How do you get a nanobody to hold a surface that mixes oily aromatic rings with polar amides and exposed backbone? The rings favor being covered, while the polar groups give up water reluctantly unless offered another partner. That is the problem at this site on an acylphosphatase from Lactobacillaceae. Every structure and outcome here comes from computer prediction, with nothing measured at the bench.

The target: MRKEIYLYGDTSFGGAKYFAQQNAMTLNLTGLSKKDKEKIIIEVQGPESTLDKYLKKVSKGSPFFKVTKVESKDIDEVSKEKTFAIK

The starting nanobody: QVQLQESGGGLVQAGGSLRLSCAASGSDYIFDIMGWYRQAPGKLRELVAAIKSDGKTLYADSVKGRFTISRDNAKNTVYLQMNSLKAEDTAVYYCNALHFPETGMLSYWGQGTQVTVSS

Here is the predicted structure of the unmutated complex.
């Protein structure tokens, strides 16, 4: 299963993409994270129950990024993905 | 191995000032983010201030206007100037340094320095 997750908040300080990656690596999930103005965009792939845990974790934000709104949807899987990339 | 060494903590009266320093050794790179966290007894560790390698800063609301974070990239050192200290600033202050290689995040912590503000 693959999810697209939008984490809204003030992204101006930075670092949020790397916290998203660290959380995914800890859970053995693959995907990517990127910054788009007032949000962090995450694509994350793995078992559905693990993705639910991941979503709860990243929704809490990080010391440098307070999440004000979360959106998620299911998207098509990516075959042979082995890493979580910073874009 | 990377080591972070804090200094400058101590006992000070309310309204006073202290300057904390944290020197990093054992790295060939400039840390992407350096910062200060604090933990009072029975409380969670909280961010006090952070500074990026380009000088951009972030402050907790409780310290804005009183504390100033700065860094010297050539010395791999971060500083925290603490003015107008209050009893509620009493905590162990921890230095943190983050590096973002191609994959992952490297995070290093100092052992902490006690700051005690008396009335």

Residues are numbered sequentially along each chain, not by an antibody scheme. At the start, the binder's CDR1, CDR2 and framework gather around target loop residues Phe13, Pro63 and Phe64, while CDR3 reaches helical Tyr18, Phe19 and Gln21. Each trial is compared with the parent sequence, the best design so far.

## Lysine at 58

What happens if we make Leu58→Lys? Predicted binding gets much weaker. The binder's Leu58, in CDR2, rests against target Phe13 and Phe64, and with lysine no reliable complex emerges. Burying a charge beside those rings is probably too costly.

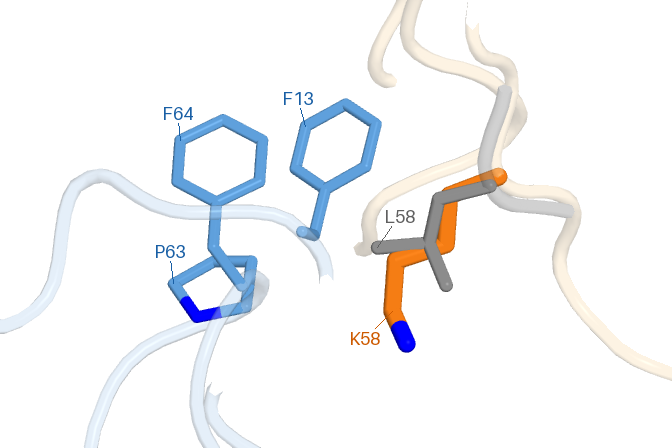
Leu58→Lys near target Phe13, Pro63 and Phe64, with the old side chain gray, the new one orange and target residues blue. In every panel, a dashed line is a polar contact in that particular model; the text follows the consensus of the predictions, so the two can differ.

## Methionine at 100

Is it true that Phe100→Met leaves binding about the same? No, the variant is predicted to bind worse. In CDR3, Phe100 lies against target Gly15 and Tyr18. Methionine keeps only Tyr18, and binder Gly104 loses its backbone hydrogen bond to target Gln21. A flat ring may cover the exposed glycine better than a flexible chain does.

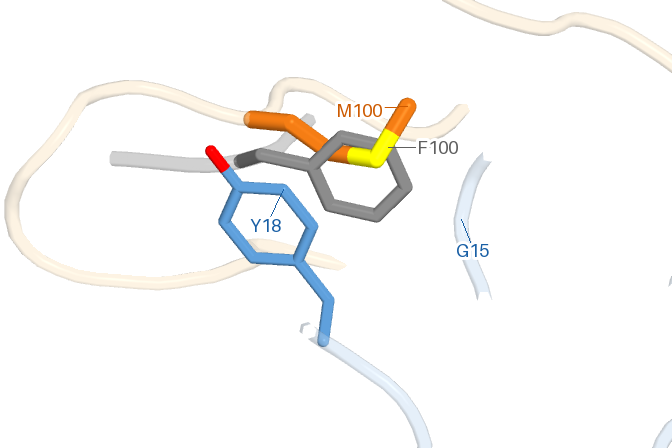
Phe100→Met beside target Gly15 and Tyr18.

## Tryptophan at 58

What is Leu58→Trp likely to do to predicted binding? Diminish it sharply. Where leucine met target Phe13 and Phe64, tryptophan leaves the model unsure of the whole pose. Its double ring is hydrophobic but probably too bulky.

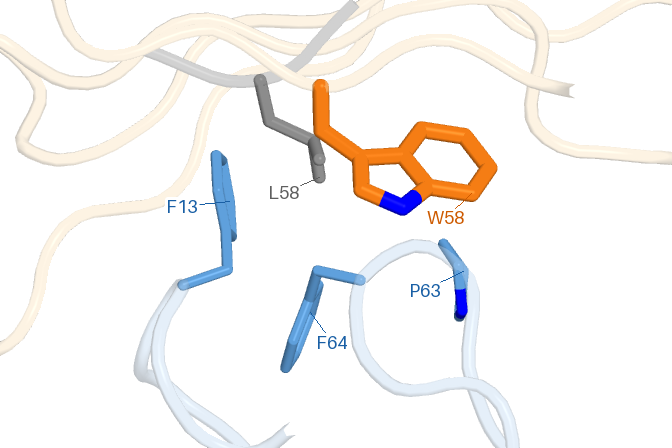
Leu58→Trp near target Phe13, Pro63 and Phe64.

## Threonine at 104

How does Gly104→Thr affect complex formation? The prediction favors it, and this becomes the parent sequence. Glycine's backbone bonded to target Gln21, whereas threonine only brushes Tyr18 and Gln21. The backbone hydrogen bond now comes from binder Thr103, and binder Met105 gains contact with target Tyr18. Replacing flexible glycine may settle CDR3 so that its neighbors fit better.

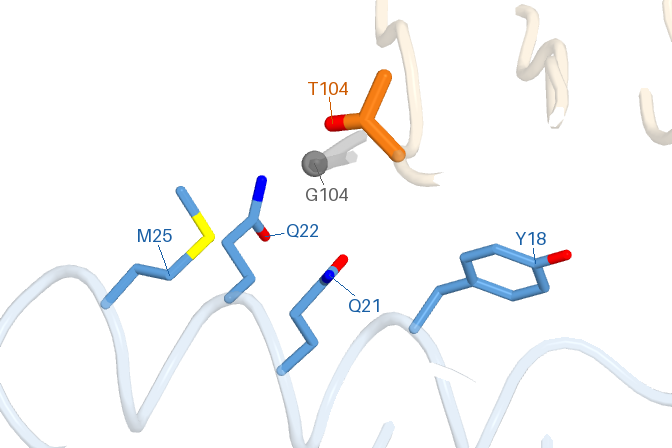
Gly104→Thr with target Tyr18, Gln21, Gln22 and Met25.

## Isoleucine at 50

Would Ala50→Ile cost the binder some of its grip? Yes, a great deal is predicted to go. The small CDR2 alanine already touches target Phe13 and Phe64, and isoleucine yields no convincing arrangement. There seems to be little spare room.

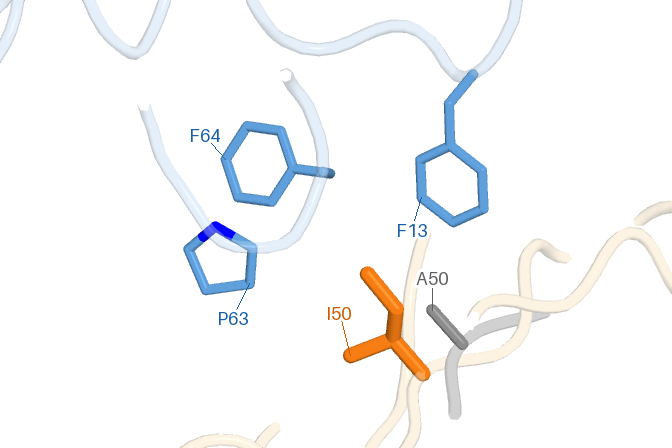
Ala50→Ile near target Phe13, Pro63 and Phe64.

## Glutamine at 98, glycine at 104

What if we go with Leu98→Gln + Thr104→Gly? Modelled binding weakens. Leu98 in CDR3 sits against target Phe64, which polar glutamine only grazes. Gly104 skims target Gln21, binder Thr103 loses its hydrogen bond there, and binder Met105 leaves target Phe19. Since this also undoes an earlier gain, glutamine cannot be singled out.

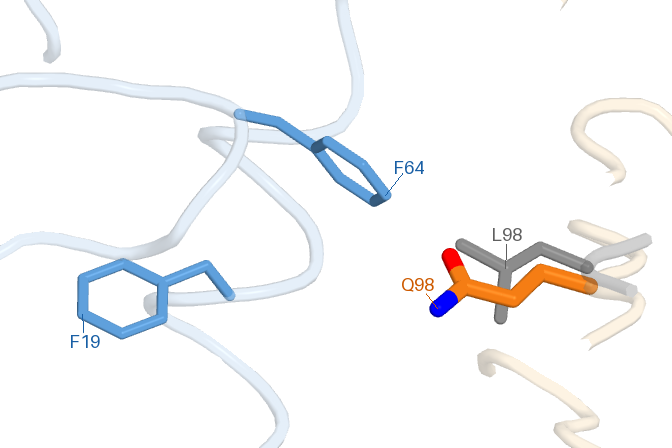
Leu98→Gln, one of the paired edits, with target Phe19 and Phe64.

## Tyrosine at 58

Does the Leu58→Tyr variant bind about as well as the parent sequence? No, it is predicted to bind far worse. Leucine's fit against target Phe13 and Phe64 gives way to an uncertain pose. As with tryptophan, a large rigid ring seems unsuited to the space.

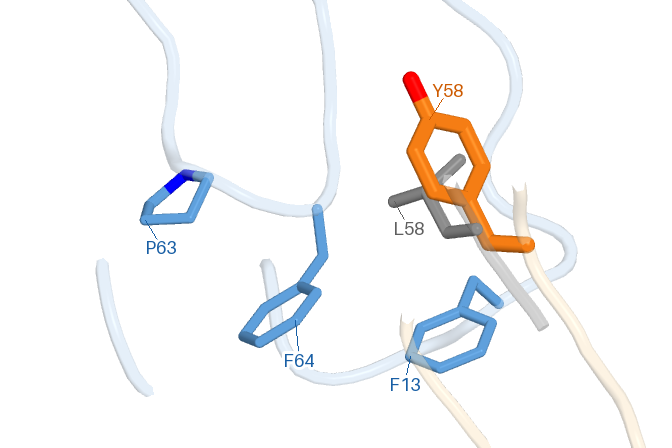
Leu58→Tyr near target Phe13, Pro63 and Phe64.

## Valine at 98

What should we expect from Leu98→Val? A steep fall in predicted binding. Leucine reaches target Phe64, but with valine the complex has no dependable pose. Valine is shorter and branches closer to the backbone, so reach may matter here: even glutamine, nearer leucine's length, kept a light touch.

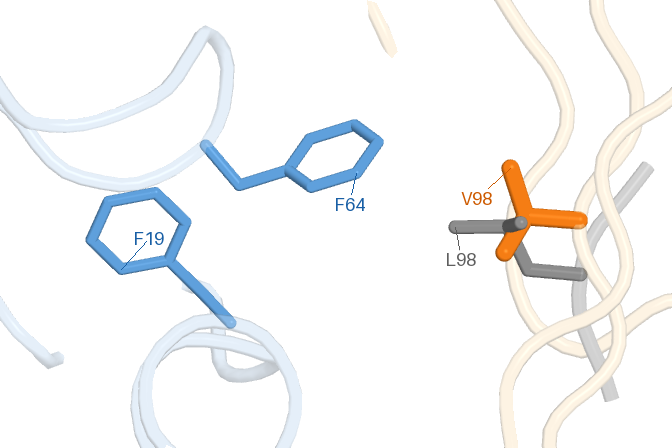
Leu98→Val near target Phe19 and Phe64.

## Glutamine at 58, tyrosine at 100

How does the complex fare with Leu58→Gln + Phe100→Tyr? Its formation is predicted to be strongly disfavored. Both edits add polarity to hydrophobic contacts, one at target Phe13 and Phe64, the other at Gly15 and Tyr18. No trustworthy pose remains, and either edit could be responsible.

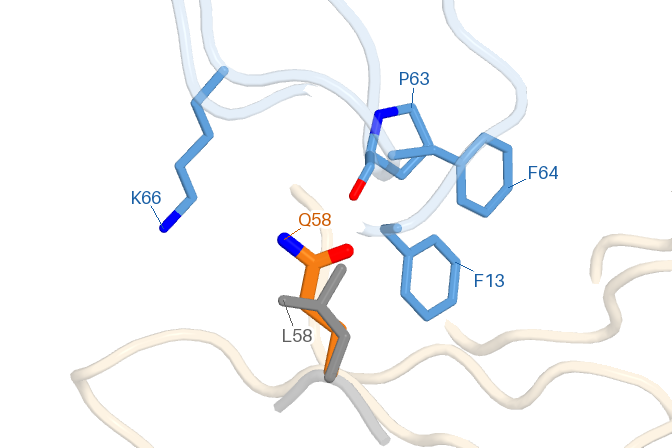
Leu58→Gln, one of the paired edits, with target Phe13, Pro63, Phe64 and Lys66.

## Isoleucine at 50, histidine at 103

Would Ala50→Ile + Thr103→His sacrifice binding? Yes, the predicted loss is large. Ala50 touched target Phe13 and Phe64 and Thr103's backbone bonded to target Gln21, but the variant cannot be placed with confidence. Isoleucine did this much alone, so we learn little about histidine.

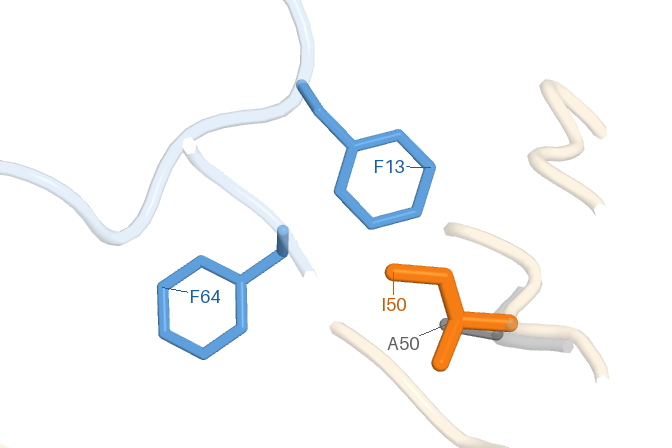
Ala50→Ile, one of the paired edits, near target Phe13 and Phe64.

## Aspartate at 50

What happens with Ala50→Asp? Computed binding gets much weaker, with no reliable pose. Aspartate brings both extra bulk and a negative charge to alanine's spot against target Phe13 and Phe64, and either could be costly.

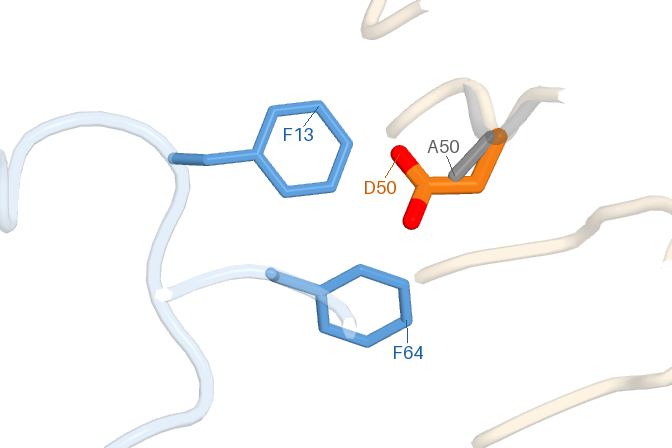
Ala50→Asp near target Phe13 and Phe64, with the variant laid onto the earlier design's pose.

## Serine at 57, glutamine at 107

Is Thr57→Ser + Ser107→Gln an even trade? No, the variant is predicted to bind better, and both edits carry forward. In CDR2, serine grazes target Phe13 just as threonine did. In CDR3, Ser107 had no lasting contact, while the longer glutamine just reaches target Gln22. These faint contacts don't explain the gain, and neither edit can claim it alone.

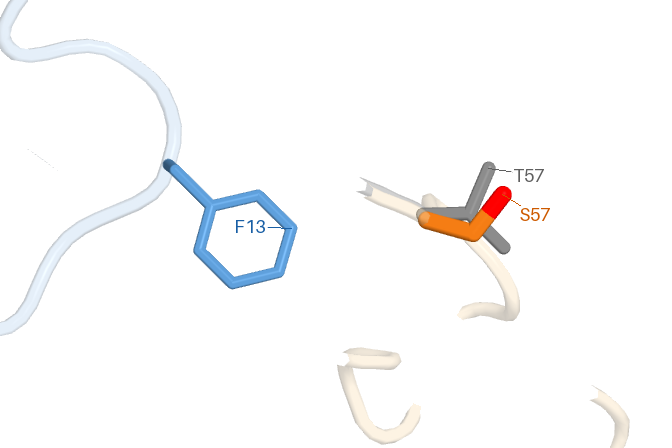
Thr57→Ser, one of the paired edits, beside target Phe13.

## Threonine at 51, serine at 105

What is Ile51→Thr + Met105→Ser likely to do? Greatly reduce predicted binding. Ile51 in CDR2 only skims target Phe13, while Met105 in CDR3 lies against target Tyr18 and Phe19. With both smaller and more polar, the pose becomes uncertain. Losing methionine's cover of the rings is a plausible cause, but Ile51 may also support the nanobody's fold.

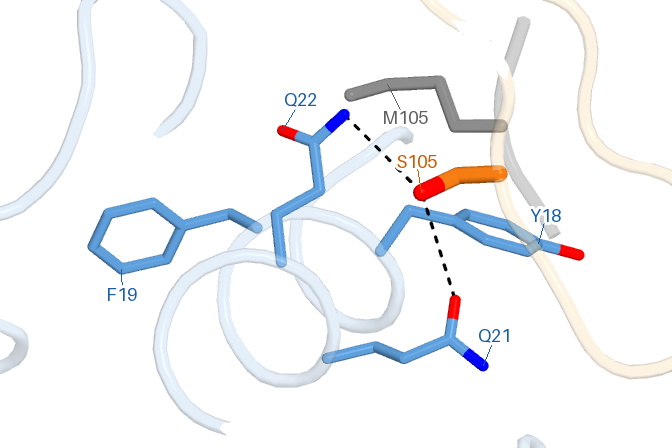
Met105→Ser, one of the paired edits, with target Tyr18, Phe19, Gln21 and Gln22.

## Leucine at 101

How does Pro101→Leu affect complex formation? It is predicted to help, and the edit joins the parent sequence. The CDR3 proline made only slight contact with target Tyr18, whereas Leu101 hydrogen bonds to it through the binder's backbone. Proline lacks an amide hydrogen and restricts the chain, so the gain may owe more to removing proline than to adding leucine.

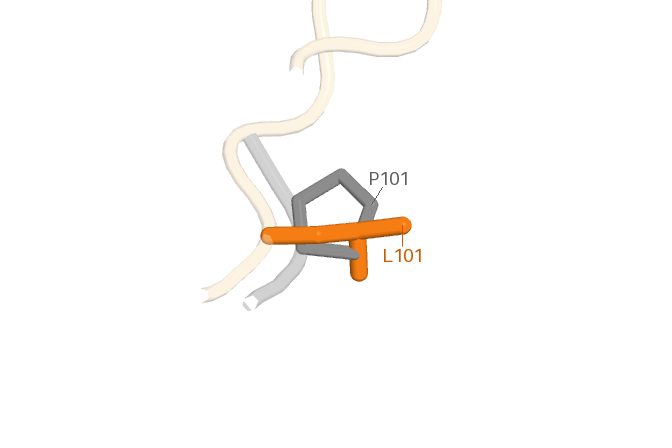
Pro101→Leu, with no target residue close enough to be drawn.

## Leucine at 104

Would Thr104→Leu cost any binding? Not appreciably: predicted binding is about the same, and threonine stays. Both side chains brush target Tyr18 and Gln21, though leucine drops a faint contact with target Ile86. This suggests that having a side chain here matters more than its polarity.

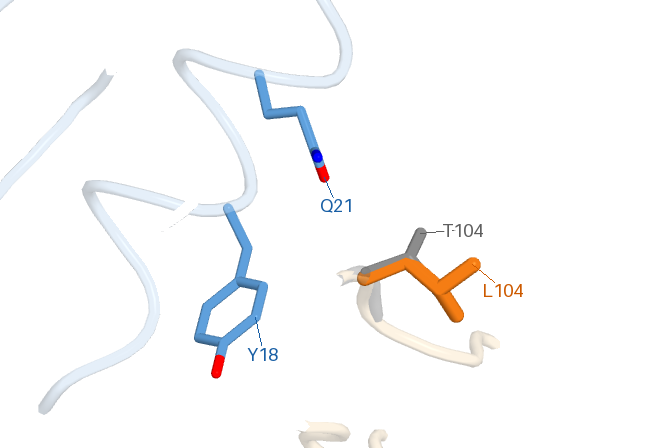
Thr104→Leu beside target Tyr18 and Gln21.

## Tryptophan at 100

What if we choose Phe100→Trp? Predicted binding gets much weaker. Tryptophan still lies against target Gly15 and Tyr18, but binder Met105 trades its contact with target Phe19 for one with Gln22. The larger ring may displace the loop, though the contacts hardly explain so large a drop.

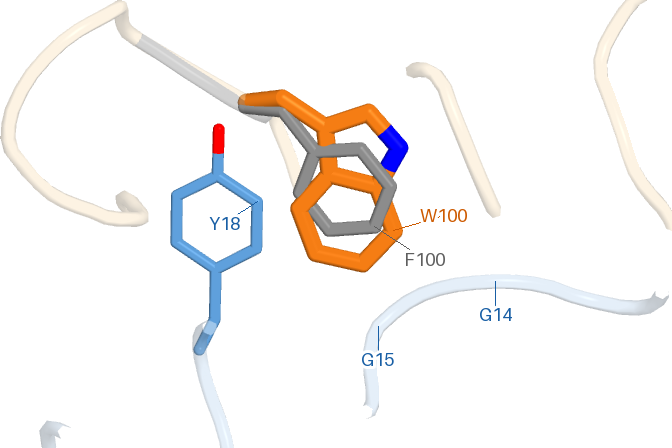
Phe100→Trp with target Gly14, Gly15 and Tyr18.

## What this target wants

The best design carries Thr57→Ser + Pro101→Leu + Gly104→Thr + Ser107→Gln. It has a confidently modelled interface and is predicted to bind far better than the starting nanobody.

Its sequence: QVQLQESGGGLVQAGGSLRLSCAASGSDYIFDIMGWYRQAPGKLRELVAAIKSDGKSLYADSVKGRFTISRDNAKNTVYLQMNSLKAEDTAVYYCNALHFLETTMLQYWGQGTQVTVSS

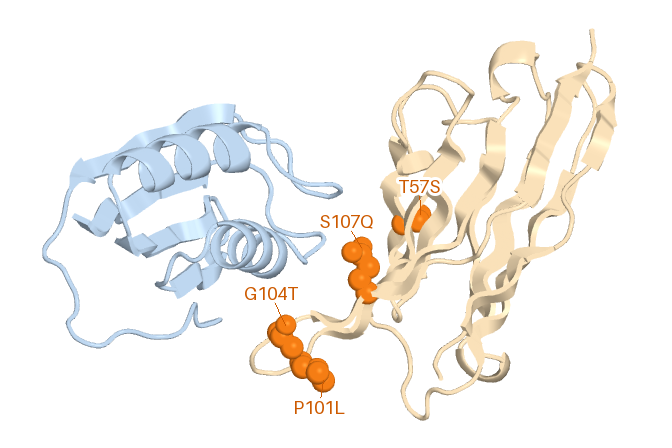
The final complex, with the target pale blue, the binder pale orange and side chains that differ from the start as orange spheres.

The predictions favor closely fitted hydrophobic cover for target Phe13 and Phe64: a tiny alanine at binder position 50, leucine at 58, and leucine at 98, which also reaches target Phe19. Along target Gly15, Tyr18 and Phe19, they favor phenylalanine at binder position 100 and keeping methionine at 105, though that methionine was never changed alone. Binder Ile33, Tyr37 and Leu47 add packing, and Lys52 and Lys56 hydrogen bond to the target's Ser12–Phe13 loop, but none of these was varied.

The predicted gains come around this core. They favor leucine over proline at binder position 101 and a side chain at 104, with the binder's backbone at 101 and 103 bonding to target Tyr18 and Gln21. Ser57 and Gln107 are supported only as a pair. The changes to avoid are charge or extra bulk at 50 and 58, a shorter side chain at 98, and either a flexible chain or a larger ring at 100.